Mutating a nanobody against a ModE-family regulator

The target, a putative ModE-family transcriptional regulator from Chthoniobacter (possibly one domain of it): MTEPTLKVRVRIMNDEQIAFGPGKAQLLESLLATGSLNRTASLMKMSYVKALSLARTMNEQFAQPLVELARGGKQGGGTHVTELGRKVLAEYQAMADATEKAARPSWLRLRKLLRA

The starting nanobody: EVQLVESGGGLVQPGGSLRLSCAASGRTSSIKSMAWFRQAPGQEREFVAGIGVFFGTKLYADSVRGRFTNSRDNSKNTLYLQMNSLRAEDTAVYYCAASDTFFSNYNNPASEFQYWGQGTLVTVSS

The predicted pose of the binder on its target:
Amino acid sequence: MTEPTLKVRVRIMNDEQIAFGPGKAQLLESLLATGSLNRTASLMKMSYVKALSLARTMNEQFAQPLVELARGGKQGGGTHVTELGRKVLAEYQAMADATEKAARPSWLRLRKLLRA
Amino acid sequence: EVQLVESGGGLVQPGGSLRLSCAASGRTSSIKSMAWFRQAPGQEREFVAGIGVFFGTKLYADSVRGRFTNSRDNSKNTLYLQMNSLRAEDTAVYYCAASDTFFSNYNNPASEFQYWGQGTLVTVSS
């Protein structure tokens, strides 16, 4: 038996495109952990082609790449998160945490209205 | 400072199960990754399972993949390790570790973790 929980998802919009959000942030965290875009795709339950597209579209939204995409490496070996990518991920996580904390009083009041 | 306290260790028969817990307290807001390591007598400390704090990205050592499940309860700052199909070679002191850096590299050596628990003994024996 589980209690209801709050999950806050932040999206940074550039016009109508998502510049950065939960999917791209999860890609960075997973790539940091694995060092492999192919293993990252596996962990996120998506195809390699989709993971590559996500990485490329993410890079297009920033002045410098967040991910250096390797060529010729097996399973995306040699693909890694840049220093800018690490900084962006850290700021995103800080922003998401701050947003969740700010929402907590309203969340606690709303929680009392949910089915017991 | 971050403090980590493990619990749930004990004696179990081969094929049995145990669930380890690691409660984190103190300045936990800077923690970006957590992991389980283990150390058998006379051996080096060995990575078992890791987790990214924000999205819950999980990694497992090959020796435990499919048998152990790592999970984290963010609201309670508690890391869990569900250990199933235990074998004699799983006997070790299990340590919880935390880092203020992102989980990086295929091999996550113990030196990347700043905070450690005191360990909980798991013995798998007939």
């Amino acid at each position: 038996m589980t209690e209801p929980t709050l999950k806050v998802r932040v999206r940074i919009m550039n016009d109508e495109q998502i510049a950065f959000g939960p999917g791209k942030a999860q890609l960075l965290e997973s790539l940091l952990a694995t060092g492999s875009l192919n293993r990252t795709a596996s962990l996120m339950k998506m195809s390699y082609v989709k993971a590559l597209s996500l990485a490329r579209t993410m890079n297009e939204q920033f002045a410098q790449p967040l991910v250096e995409l390797a060529r010729g490496g097996k399973q995306g070996g040699g693909t890694h998160v840049t220093e800018l990518g690490r900084k962006v991920l850290a700021e995103y996580q800080a922003m998401a945490d701050a947003t969740e904390k700010a929402a907590r009083p309203s969340w606690l009041r709303l929680r009392k209205l949910l089915r017991a | 400072e971050v403090q980590l306290v493990e619990s749930g260790g004990g004696l179990v028969q081969p094929g049995g199960s145990l669930r380890l817990s690691c409660a984190a307290s103190g300045r936990t807001s800077s923690i970006k990754s957590m992991a389980w390591f283990r150390q058998a007598p006379g051996q080096e400390r060995e990575f078992v399972a890791g987790i990214g704090v924000f999205f819950g990205t999980k990694l497992y050592a090959d020796s435990v993949r499919g048998r152990f499940t790592n999970s984290r309860d963010n609201s309670k700052n508690t890391l869990y390790l569900q250990m199933n199909s235990l074998r004699a070679e799983d006997t070790a002191v299990y340590y919880c570790a935390a880092s203020d850096t992102f989980f990086s590299n295929y091999n996550n050596p113990a030196s990347e973790f700043q905070y450690w628990g005191q360990g909980t003994l798991v013995t798998v024996s007939s």

The site is mostly helical. The binder's CDR2 lies against target residues from Pro22 to Ala33 and reaches Tyr92 and Gln93, while CDR3 meets target Leu32, Ala33 and a stretch from Arg86 to Gln93. Numbering runs sequentially along each chain, with no antibody scheme. All structures and binding effects here are computed estimates, and none has been tested at the bench.

Trial 1. F102I changes a CDR3 ring that rests on target Leu32, Arg86, Leu89, Ala90 and Gln93. Computed against the incumbent, here the starting design, it is flat for binding and is not kept. Isoleucine holds only Leu32 and Leu89, and binder Phe55 loses its backbone hydrogen bond to target Glu29. The contacts don't explain why this costs so little.

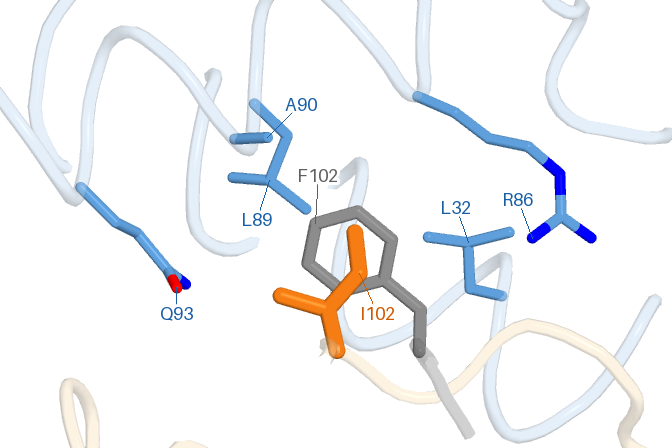
F102I, with the old side chain in gray, the new one in orange, and target Leu32, Arg86, Leu89, Ala90 and Gln93 in blue. Each close-up shows one of several predicted models, with close polar atoms joined by dashes; the text follows the consensus of the predictions, so the two can differ.

Trial 2. S104M lengthens a CDR3 serine that grazes target Leu32, Ala33 and Arg86. The predicted outcome is no real change in binding, so serine stays. Methionine lies against Arg86, but contact with a flexible, charged side chain probably buys little.

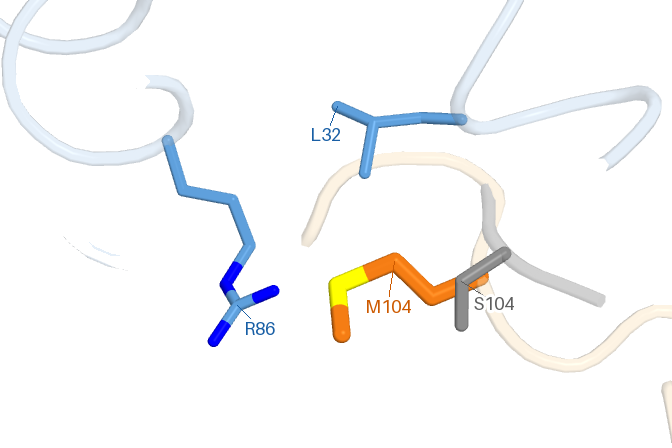
S104M beside target Leu32 and Arg86.

Trial 3. S104D puts a negative charge at the same spot, on the fringe of target Leu32, Ala33 and Arg86. Relative to the incumbent, it makes the modeled interaction weaker and is dropped. Pairing with Arg86 might seem natural, but no reliable pose emerges, leaving the cause open.

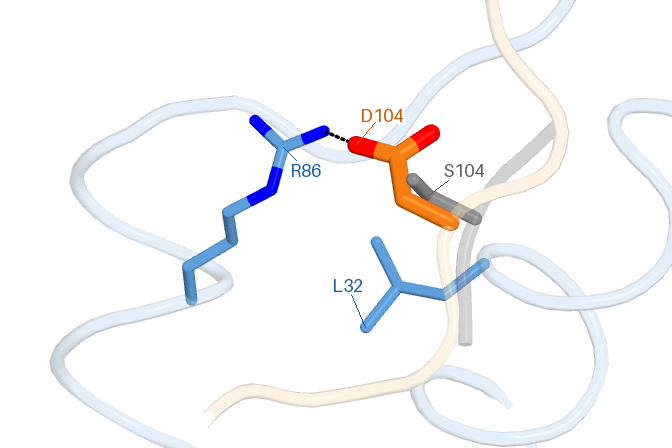
S104D beside target Leu32 and Arg86.

Trial 4. S104F swaps that lightly touching serine for an aromatic ring. The computed comparison with the incumbent is flat for binding, and the starting design stands. The ring leans on target Arg86, while binder Phe55 loses its backbone hydrogen bond to target Glu29. As with methionine, hydrophobic bulk here seems to earn nothing overall.

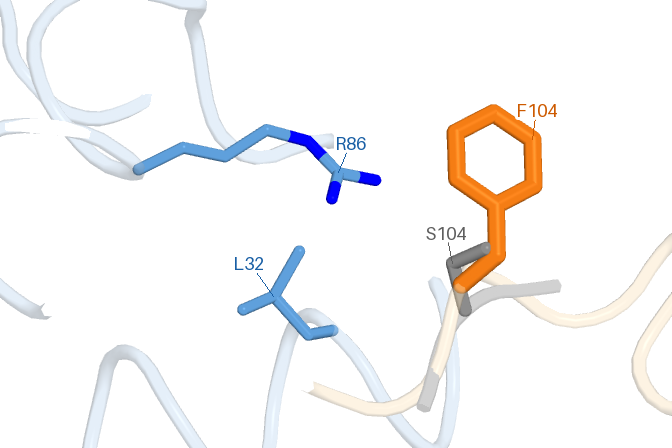
S104F beside target Leu32 and Arg86.

Trial 5. V53K replaces a CDR2 valine that only brushes target Glu29. The outcome is a predicted loss of binding, so valine remains. The complex cannot be placed with confidence, so there are no contacts to interpret. A nearby acid evidently does not guarantee that lysine will help.

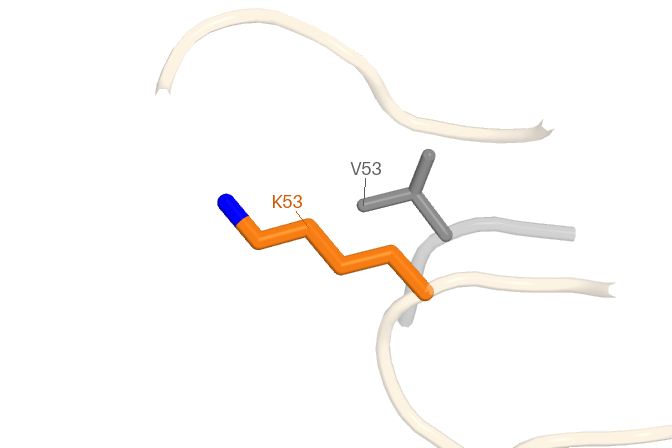
V53K, with no target residue close enough to draw.

Trial 6. F103L trims a CDR3 ring that sits on target Ala33. It is expected to make the interaction stronger, and becomes the incumbent. Leucine itself only skims target Leu32 and Ala33, but binder Gly56 gains a backbone hydrogen bond to target Glu29. Removing the ring may let both loops settle more comfortably.

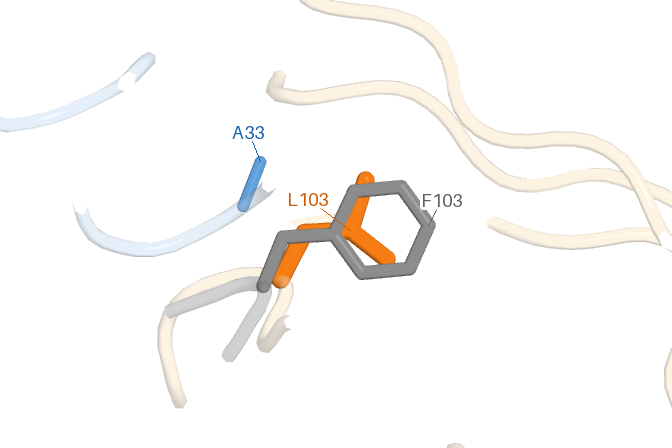
F103L beside target Ala33.

Trial 7. F102L alters the ring that now covers target Leu32, Arg86, Leu89 and Ala90. Computed against the new incumbent, it is negative for binding and is discarded. Leucine reaches only Leu32 and Leu89, and the bond from binder Gly56 to target Glu29 disappears. Reduced coverage may contribute, though isoleucine keeps the same two contacts without a clear penalty in the starting design, so shape or background may also matter.

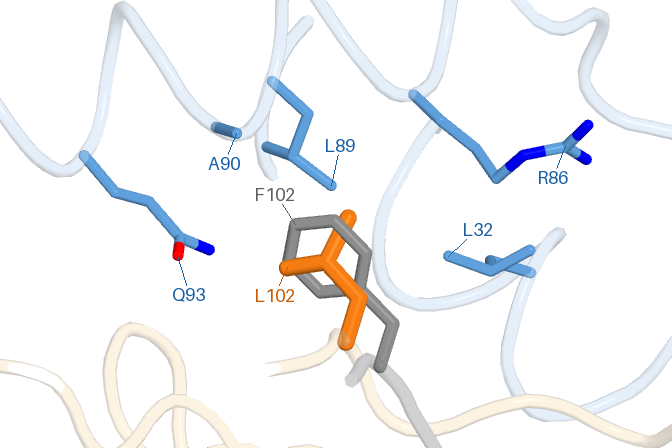
F102L among target Leu32, Arg86, Leu89, Ala90 and Gln93.

Trial 8. F54L changes a CDR2 ring that, in the incumbent, rests on target Gln93. The predicted outcome is a gain in binding, and the mutation is carried forward with F103L. Leu54 contacts both Tyr92 and Gln93, and its backbone hydrogen-bonds to target Glu29. Binder Ile31 adds a backbone bond to Gln93, although binder Phe102 slips off target Arg86. Leucine plausibly fits this surface while letting the neighboring backbone approach.

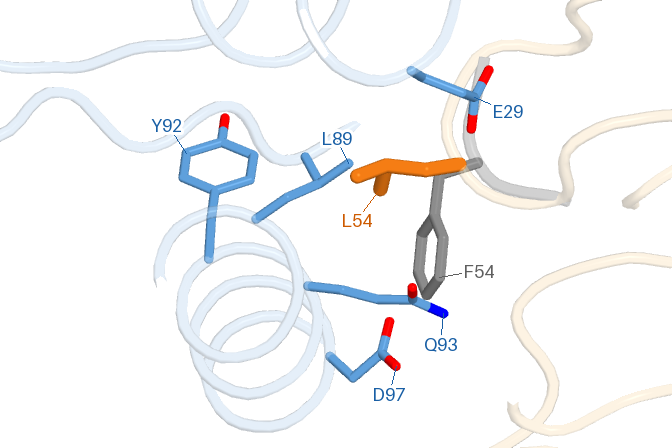
F54L with target Glu29, Leu89, Tyr92, Gln93 and Asp97.

Trial 9. L103V shortens a leucine that by now sits on target Ala33 and shares a backbone-to-backbone hydrogen bond with it. Relative to the incumbent, the modeled interaction is weaker, so leucine stays. Valine just grazes target Leu32, and binder residues 103 and 105 both lose their backbone bonds to Ala33. Binder Phe102 and Ser104 gain hydrogen bonds to target Arg86, and binder Leu54 reaches target Leu89, apparently without compensating. Branching next to the backbone may disturb the loop's pairing with Ala33.

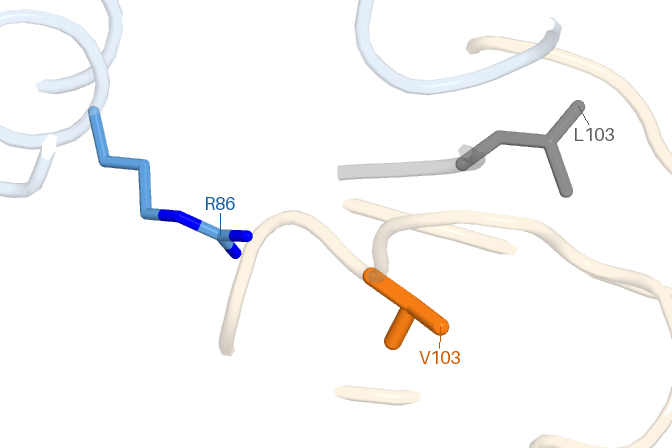
L103V near target Arg86, with the old binder laid onto the new pose.

Trial 10. S30G removes the side chain of binder Ser30, a CDR1 residue with no persistent target contact. Computed against the incumbent, it is positive for binding and joins F54L and F103L. Glycine makes no lasting contact either, so the interface offers no direct explanation. Extra backbone freedom in CDR1 is one possibility.

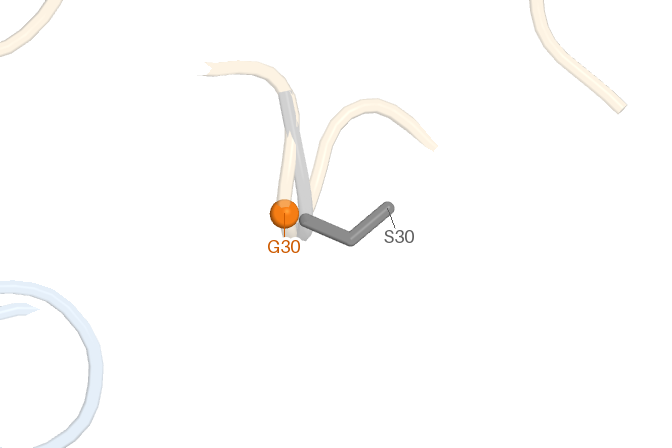
S30G in the binder, with no target residue close enough to draw.

Trial 11. T101D adds an acid at a CDR3 position that has no regular contact with the target. The outcome is a predicted loss of binding, and threonine is retained. Aspartate does form a salt bridge with target Arg86. An exposed ion pair may fail to repay the cost of shedding water, or the loop may prefer threonine.

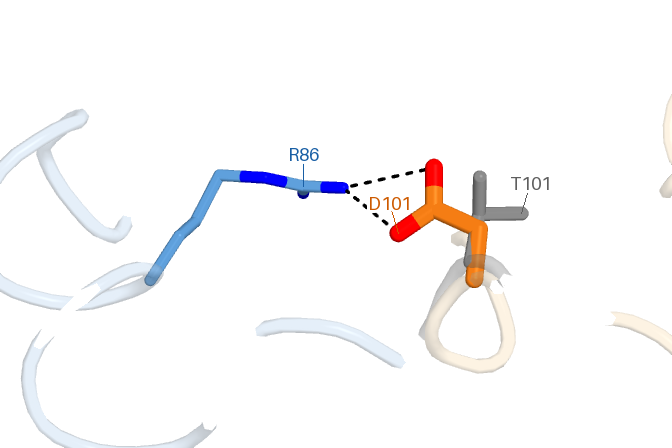
T101D beside target Arg86.

Trial 12. F102Q puts a polar amide in place of the ring lying on target Leu32, Leu89 and Ala90. It makes the predicted interaction far weaker and is rejected. Glutamine still touches Leu32 and Leu89, and binder Lys32 picks up target Gln93, but binder Leu103 and Asn105 lose their backbone bonds to target Ala33. An amide probably suits this greasy patch poorly, unsettling the adjoining loop.

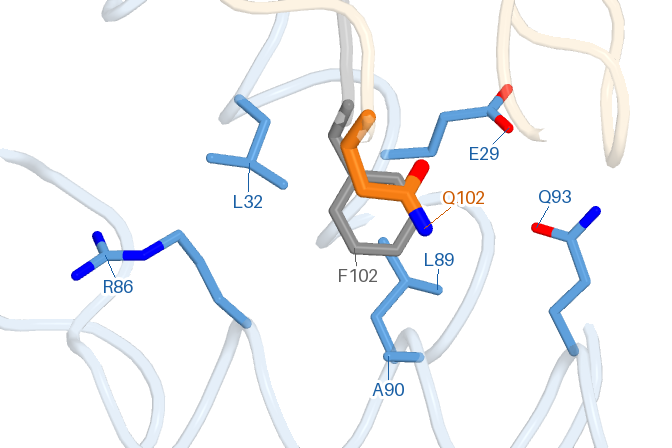
F102Q with target Glu29, Leu32, Arg86, Leu89, Ala90 and Gln93.

Trial 13. P109G loosens CDR3 at a proline that makes no sustained target contact. The computed result is flat for binding, leaving the incumbent unchanged. Glycine also stays clear of the target, which suggests that the pose does not depend on this proline's rigidity.

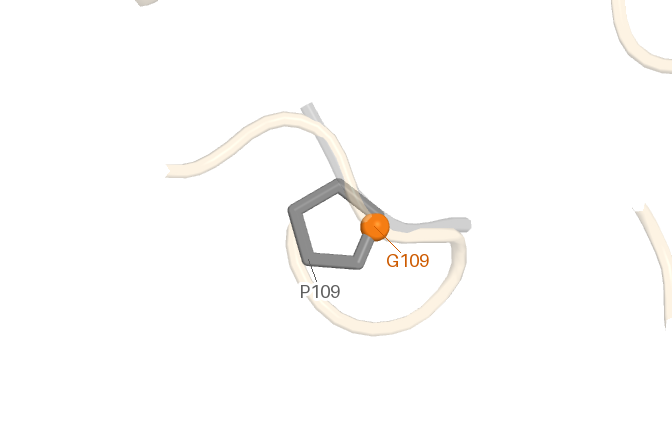
P109G, with no target residue close enough to draw.

Trial 14. G52N adds a side chain to a CDR2 glycine in glancing contact with target Glu29. The outcome is a large predicted loss of binding, so glycine stays. Asparagine gets no better hold on Glu29, the pose moves, and binder Leu103 and Asn105 lose their backbone bonds to target Ala33. There may simply be no room for it here.

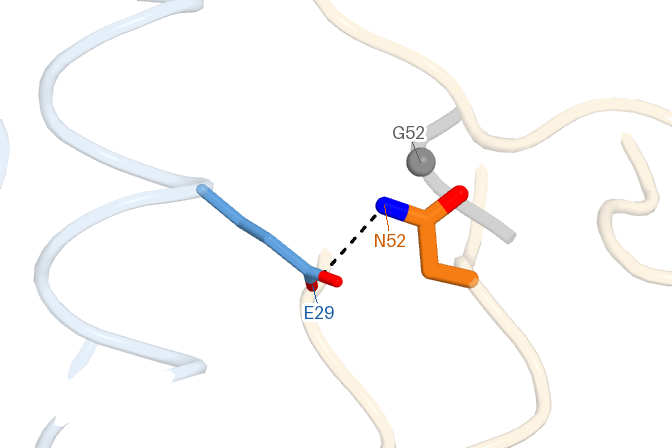
G52N beside target Glu29.

Trial 15. L54V shortens the leucine that lies against target Tyr92 and Gln93 and bonds through its backbone to target Glu29. Relative to the incumbent, it makes the modeled interaction much weaker and is not kept. Valine retains all those partners, so the contacts don't account for the drop. It may fill the space less snugly.

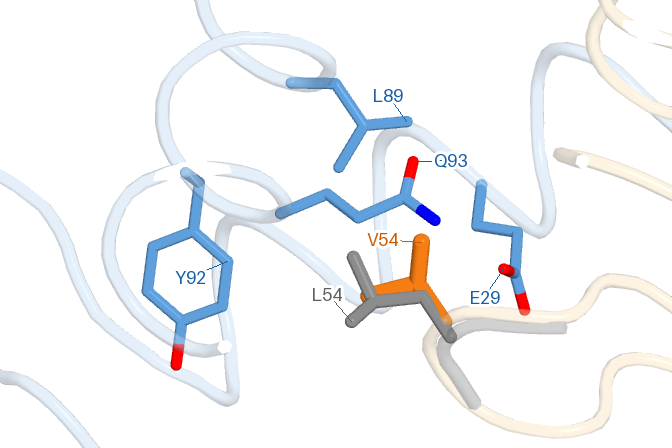
L54V with target Glu29, Leu89, Tyr92 and Gln93.

The best design overall carries S30G, F54L and F103L. It is predicted to bind far better than the start, with moderate confidence in the modeled interface.

Its sequence: EVQLVESGGGLVQPGGSLRLSCAASGRTSGIKSMAWFRQAPGQEREFVAGIGVLFGTKLYADSVRGRFTNSRDNSKNTLYLQMNSLRAEDTAVYYCAASDTFLSNYNNPASEFQYWGQGTLVTVSS

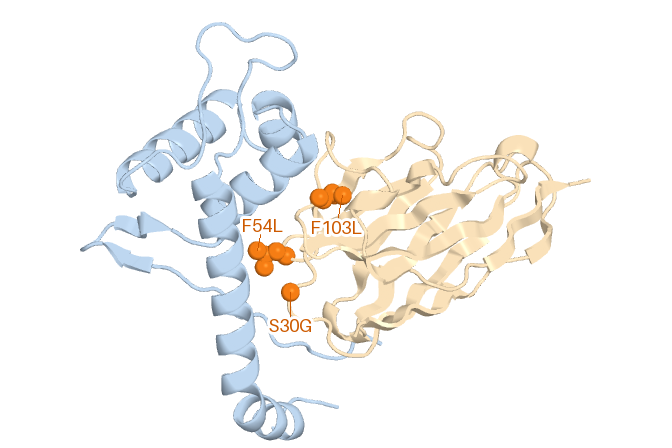
The final complex, with the target in pale blue, the binder in pale orange, and side chains that differ from the start as orange spheres.

So what does this target want? The predictions favor a CDR2 that surrounds target Glu29 with backbone hydrogen bonds from binder residues 54 to 57. Binder Phe55 covers target Pro22, Ala25 and Gln26, and binder Thr57 bonds to target Glu29 and Ser30, though neither was varied. At binder position 54, leucine suits target Tyr92 and Gln93 better than phenylalanine or valine. Glycine is favored over asparagine at binder position 52 and over serine at 30.

In CDR3, the models favor a hydrophobic residue at 102 over target Leu32, Leu89 and Ala90, with phenylalanine unbeaten and isoleucine comparable in the starting design. They prefer leucine at 103, with the backbones of binder residues 103 and 105 paired to target Ala33. Serine suffices at 104, where it ends up bonded to the backbone of target Leu32.

The predictions argue against glutamine or leucine at binder position 102, valine at 54 or 103, lysine at 53, and aspartate at 101 or 104. New contacts with target Arg86 never bring a predicted gain, and they look like a poor trade for the backbone bonds to Ala33.